Q: What are the two sequences?

A: The target is the toxin ParE1/3/4 from Hyphomicrobiales: MRHIRWSTAAEADFDEIITFIAAANHVAAEKIEQLIEDRVDRLRDFPNLGRIGKPENTRELLIIGTPYFAVYILDSDPLVLRILHGAQRWPPTDPE

The starting binder is a nanobody, numbered sequentially along its chain rather than by an antibody scheme: EVQLVESGGGLVQAGGSLRLSCVASGITISNDVLAWYRQPPGNERDWVATIIGGFTMYADSVKGRFTVSRDNAKNTLYLQMNSLEPEDTATYYCWDLDDEIWGQGTLVTVSS

The two are predicted to dock like this:
Amino acid sequence: MRHIRWSTAAEADFDEIITFIAAANHVAAEKIEQLIEDRVDRLRDFPNLGRIGKPENTRELLIIGTPYFAVYILDSDPLVLRILHGAQRWPPTDPE
Amino acid sequence: EVQLVESGGGLVQAGGSLRLSCVASGITISNDVLAWYRQPPGNERDWVATIIGGFTMYADSVKGRFTVSRDNAKNTLYLQMNSLEPEDTATYYCWDLDDEIWGQGTLVTVSS
């Protein structure tokens, strides 16, 4: 059975997103929190669910119904690296 | 029976406006995560907008031009589309995440 691992950066990304939404609407924040958790949890059974990412060895899992996506790698278990907004630049290549 | 039915599509000139409706039956949508997607001819479905309670999110390509809203009394989701461009041509679908259902779609054609 696979375990889903979260980097410190991914946990911070997740907290920031939920805090931002909660400032506007607490019910929406709870729904989006559950949506992200449920979508990421699908990687336990379907580790290749995300599309192949731009950085080598990464995958990107769209969070359906939101502008967010999870960046993850497949080690022995899926490891979520970031939760990013679709308008954010990824991968980090050149400073802008 | 649980259904979502989209309507309001049609042919419109660039710069014009349309309002799409998605009427739900067999479910109450007041607390659901509701979204609009669109499928341009020959392409995959793209996310357009989401509404949760009073909170809304939009794809960058439609921000400032489209407004999603809900009328709980009519159990209806709306998409107001302004300043339409030919690139907005697509079949528009409503989606209810909580019940995991799609509508049948309504075609919007924007001519230049």
């Amino acid at each position: 059975m696979r375990h889903i691992r979260w980097s410190t950066a991914a946990e911070a990304d997740f907290d920031e997103i939920i805090t931002f939404i909660a400032a506007a609407n607490h019910v929406a924040a709870e729904k989006i929190e559950q949506l992200i958790e449920d979508r990421v949890d699908r990687l336990r059974d379907f580790p290749n669910l995300g599309r192949i990412g731009k950085p080598e060895n990464t995958r990107e899992l769209l969070i359906i119904g939101t502008p967010y996506f999870a960046v993850y790698i497949l080690d022995s278990d899926p490891l979520v690296l970031r939760i990013l907004h679709g308008a954010q630049r990824w991968p980090p290549t050149d400073p802008e | 029976e649980v259904q979502l039915v989209e309507s309001g599509g049609g042919l419109v000139q660039a710069g014009g406006s349309l309002r799409l409706s998605c009427v739900a039956s067999g479910i109450t949508i007041s607390n659901d995560v509701l979204a609009w997607y669109r499928q341009p001819p020959g392409n995959e479905r793209d996310w357009v907008a989401t509404i949760i309670g009073g909170f809304t999110m939009y794809a960058d390509s439609v921000k400032g031009r489209f407004t999603v809203s809900r009328d709980n009394a009519k159990n209806t989701l709306y998409l107001q589309m302004n300043s339409l461009e030919p690139e907005d041509t697509a079949t528009y679908y409503c989606w209810d995440l909580d019940d995991e259902i799609w509508g049948q779609g309504t075609l919007v054609t924007v001519s230049s």

Q: Where does it sit?

A: In the model, its CDR loops meet a helical surface that includes target Ile21, Ala28, Lys31, Ile32 and Leu35, while its framework reaches the target's Gly65–Pro67 loop. All structures and binding outcomes here are predictions, with no affinity measurements behind them. Each round is compared with the best design so far, the parent sequence.

Q: What does F55K, in CDR2, do?

A: Predicted affinity decreases sharply. Binder Phe55 rests on a largely nonpolar patch formed by target Ile21, Ala24, Asn25 and Ala28. With lysine there, no reliable binding pose emerges.

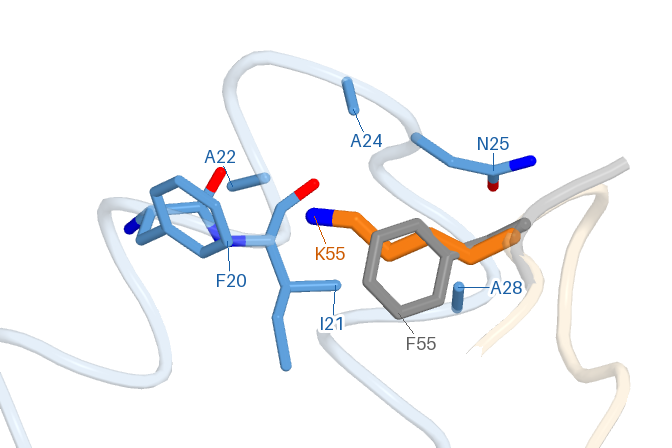
F55K overlaid on the parent's pose near target Ile21, Ala24, Asn25 and Ala28, with the old side chain gray, the new one orange and target residues blue. Throughout, dashed lines are the polar contacts of just the one model drawn; the text counts only contacts that most of the models share.

Q: And F55N?

A: It is a large predicted loss, with no dependable pose. Asparagine is neutral, so charge alone cannot explain both results. A small polar group probably cannot cover the patch as the ring does.

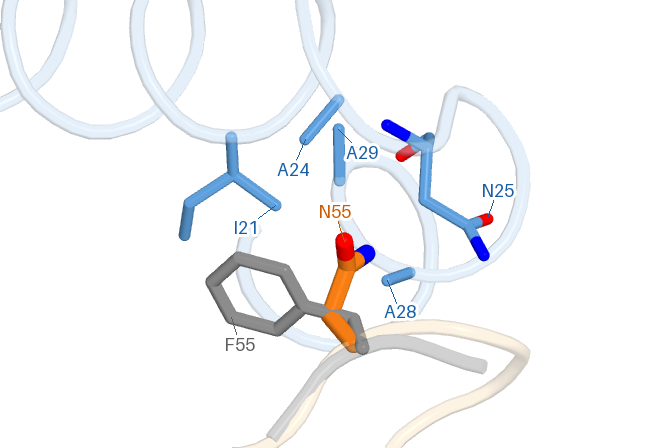
F55N overlaid on the parent's pose near target Ile21, Asn25 and Ala28.

Q: What about F55R?

A: It underperforms badly in silico, and its placement is uncertain. Arginine is large and has a flat tip, which suggests that size is no substitute for a hydrophobic surface. Phe55 stays.

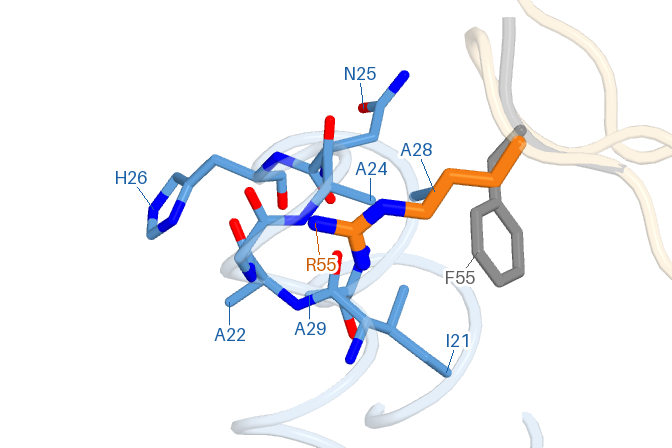
F55R overlaid on the parent's pose near target Ile21, Ala24 and Ala28.

Q: How does G53D, also in CDR2, fare?

A: Predicted affinity increases greatly, and this becomes the parent sequence. Binder Gly53 has no consistent contact, whereas Asp53 lies against target Val27. Farther away, binder Glu100 gains salt bridges to target Arg39 and Arg42, and binder Trp102 meets target Ile64. Replacing a flexible glycine may steady the loop and help seat the whole nanobody.

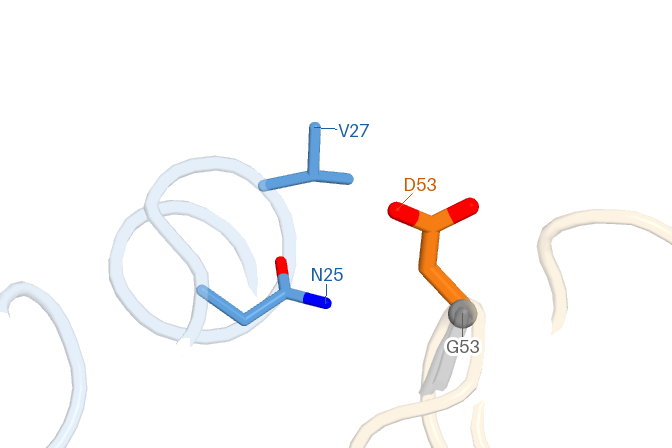
G53D beside target Asn25 and Val27.

Q: What does F55K do in this new background?

A: The predicted effect is again strongly negative. The ring's packing around target Ile21 and Ala28 gives way to an unresolved pose, so Asp53 does not appear to make Phe55 dispensable.

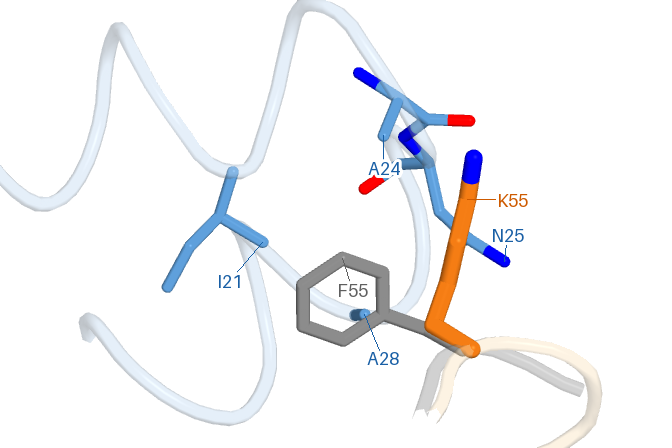
F55K overlaid on the parent's pose near target Ile21, Ala24, Asn25 and Ala28.

Q: And M57Y, farther along CDR2?

A: It is predicted to diminish binding greatly. Binder Met57 leans on target Pro67, while the tyrosine variant has no trustworthy pose. A rigid ring may not fit where a flexible chain does.

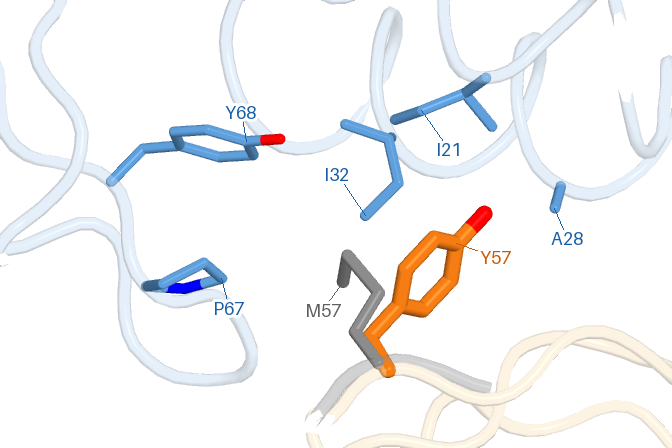
M57Y overlaid on the parent's pose near target Ile32, Pro67 and Tyr68.

Q: What happens with D53S?

A: A large predicted loss follows. Binder Ser53 still touches target Val27 and adds a backbone hydrogen bond to Asn25, while binder Trp47 and Thr50 gain packing against target Gly65. However, the Glu100 salt bridges and Trp102 contact that arrived with Asp53 disappear. Serine may not support the same overall seating.

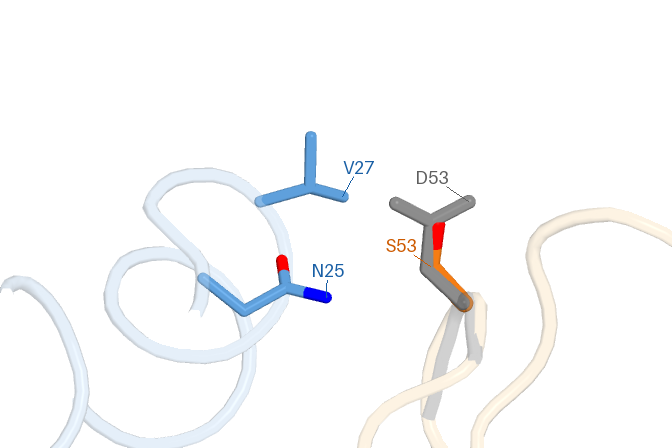
D53S beside target Asn25 and Val27.

Q: How about I52V, in CDR2?

A: It outperforms the parent sequence in silico and replaces it. Valine, one carbon smaller, keeps the same packing against target Ala28, Lys31 and Ile32, so the contacts do not explain the gain.

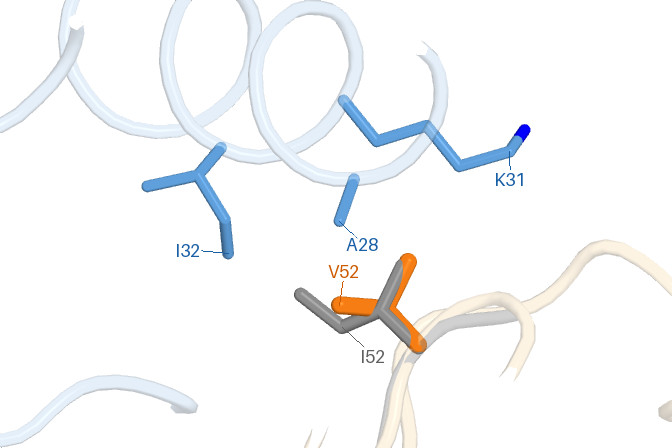
I52V beside target Ala28, Lys31 and Ile32.

Q: What does L97S do in CDR3?

A: It is predicted to boost binding, and is carried forward. Binder Leu97 lies on target Leu35, whereas serine makes no lasting contact. Instead, binder Val33 gains target Ile32 and Leu35, and binder Ala35 meets target Gly65. Removing bulk may let CDR1 settle closer.

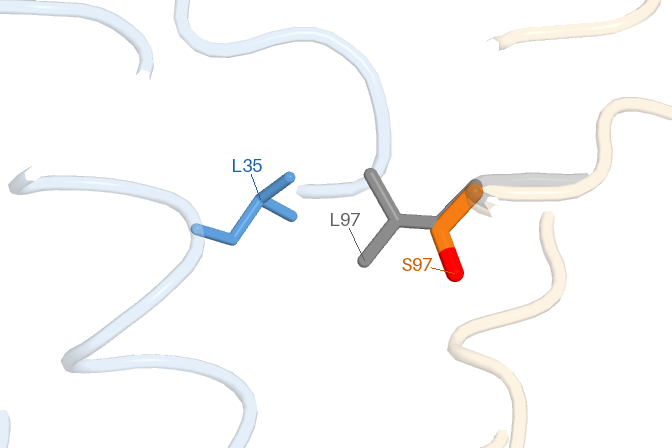
L97S beside target Leu35.

Q: And A35Q, in CDR1?

A: Predicted affinity decreases steeply. Binder Ala35 fits against target Gly65, but glutamine only grazes Gly65 and Leu35, and the nanobody shifts. Binder Trp47 and Met57 gain contacts, while binder Val33 loses target Ile32 and Leu35, and binder Tyr37 loses its hydrogen bond to the Gly65 backbone. The space seems too tight for glutamine.

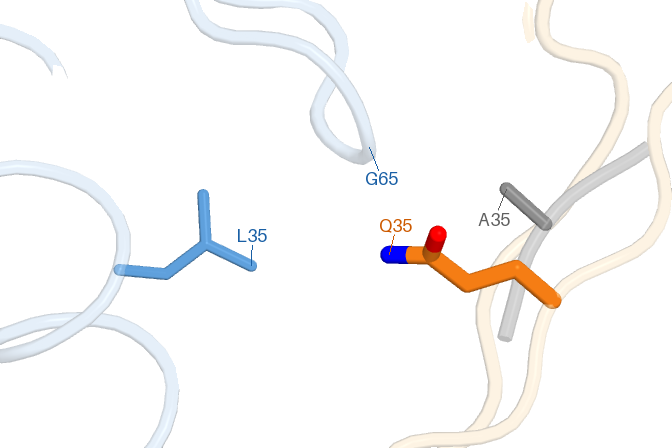
A35Q beside target Leu35 and Gly65.

Q: What about N31D, in the same loop?

A: Predicted affinity is essentially unchanged, so Asn31 stays. Either residue makes a backbone hydrogen bond with target Lys31. The added negative charge forms no salt bridge to that lysine.

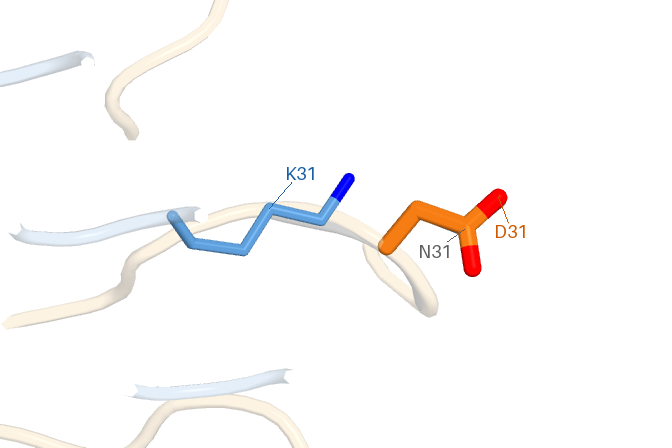
N31D beside target Lys31.

Q: How does V33I compare?

A: It performs about equally in silico, and Val33 remains. Both branched hydrophobic side chains cover target Lys31, Ile32 and Leu35, and the extra carbon reaches no new partner.

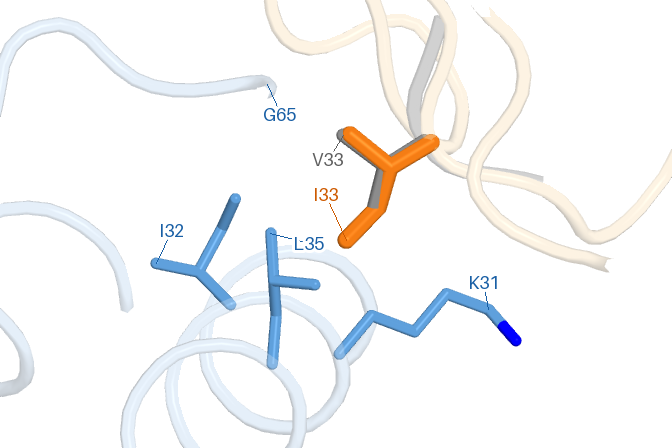
V33I beside target Lys31, Ile32 and Leu35.

Q: And E100N, in CDR3?

A: The predicted effect is neutral, leaving the parent sequence in place. Binder Glu100 pairs with target Arg42, while asparagine merely brushes target Ile64. That salt bridge apparently contributes little here, perhaps because water competes for both charges.

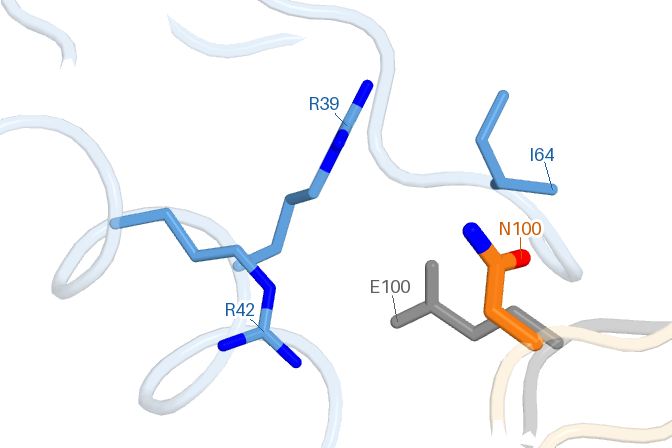
E100N near target Arg39, Arg42 and Ile64.

Q: What comes of A35D?

A: It gives a predicted loss. Aspartate still contacts target Gly65, and binder Ser97 gains packing on target Leu35 and a backbone hydrogen bond with Arg39. But binder Val33 and Trp95 lose Leu35, and binder Thr50 loses its hydrogen bond to the Gly65 backbone. As with glutamine, a larger polar group seems to disturb its neighbors.

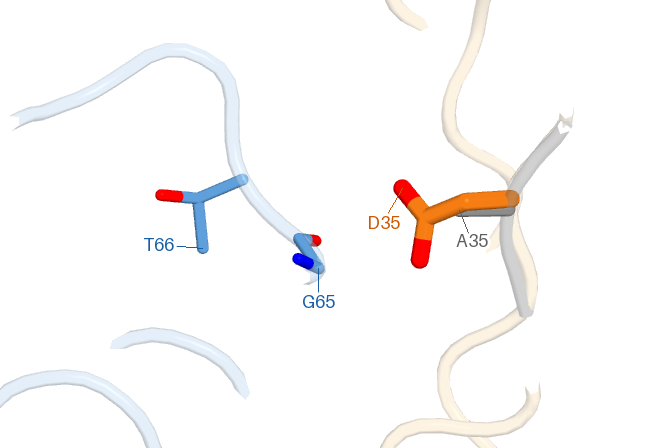
A35D beside target Gly65 and Thr66.

Q: What does D53N do?

A: Predicted affinity holds about level, and Asp53 is kept. In the current parent sequence, Asp53 touches target Val27 and hydrogen-bonds to Asn25 through both backbone and side chain. Asparagine does the same, suggesting that shape and hydrogen bonding matter more than charge.

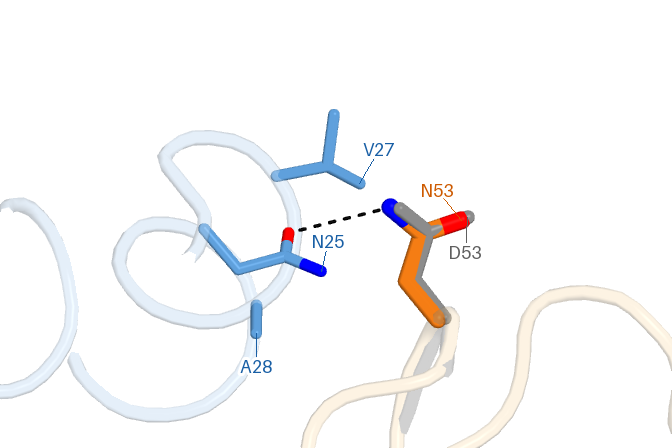
D53N beside target Asn25, Val27 and Ala28.

Q: How about T50Q, in CDR2?

A: It underperforms in silico. Binder Thr50 hydrogen-bonds to the backbone of target Gly65. Glutamine loses that bond and only skims target Ile32 and the Gly65–Pro67 loop, probably because its polar group sits too far out.

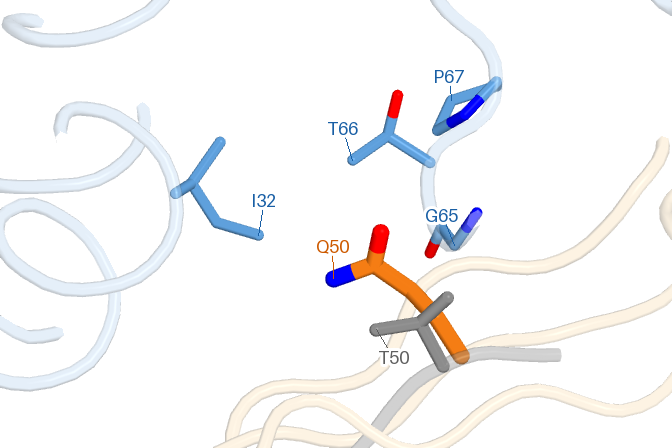
T50Q beside target Ile32, Gly65, Thr66 and Pro67.

Q: And V52Y?

A: The predicted effect is negative. Tyrosine keeps target Ala28 and Lys31 but trades Ile32 for Val27. Binder Asp53 loses Val27 and a hydrogen bond to Asn25, and binder Asn31 loses its backbone bond with target Lys31. The ring appears to crowd a position where valine also beats isoleucine.

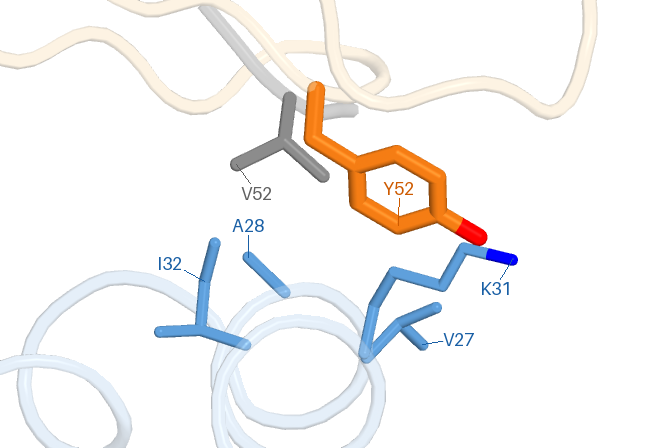
V52Y beside target Val27, Ala28, Lys31 and Ile32.

Q: Which design is best overall?

A: The one carrying I52V, G53D and L97S, which has a confidently modelled interface and a large predicted gain over the start: EVQLVESGGGLVQAGGSLRLSCVASGITISNDVLAWYRQPPGNERDWVATIVDGFTMYADSVKGRFTVSRDNAKNTLYLQMNSLEPEDTATYYCWDSDDEIWGQGTLVTVSS

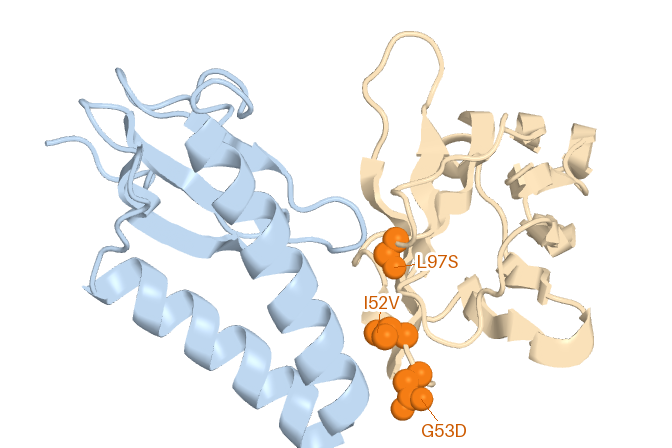
The final complex, with the target pale blue, the binder pale orange and the side chains that differ from the start as orange spheres.

Q: What does this target want from a binder?

A: Along the helical surface, the predictions favor phenylalanine at binder position 55 over target Ile21 and Ala28, a compact valine at 52 against target Ala28 and Ile32, and valine or isoleucine at 33 over target Ile32 and Leu35. Binder position 53 does best with aspartate or asparagine beside target Asn25 and Val27, and 97 with serine rather than leucine.

At the target's Gly65–Pro67 loop, they favor a close fit: binder Ala35 against Gly65, Thr50 bonding to its backbone, and flexible Met57 on Pro67. Binder Tyr37, Trp47, Trp95 and Trp102 also contact this loop or the adjacent Ile64, though no mutation tests them.

Negative charge at binder positions 31, 53 and 100 appears optional. The predictions argue against polar or charged replacements at 55, larger polar residues at 35 and 50, tyrosine at 52 or 57, and glycine or serine at 53.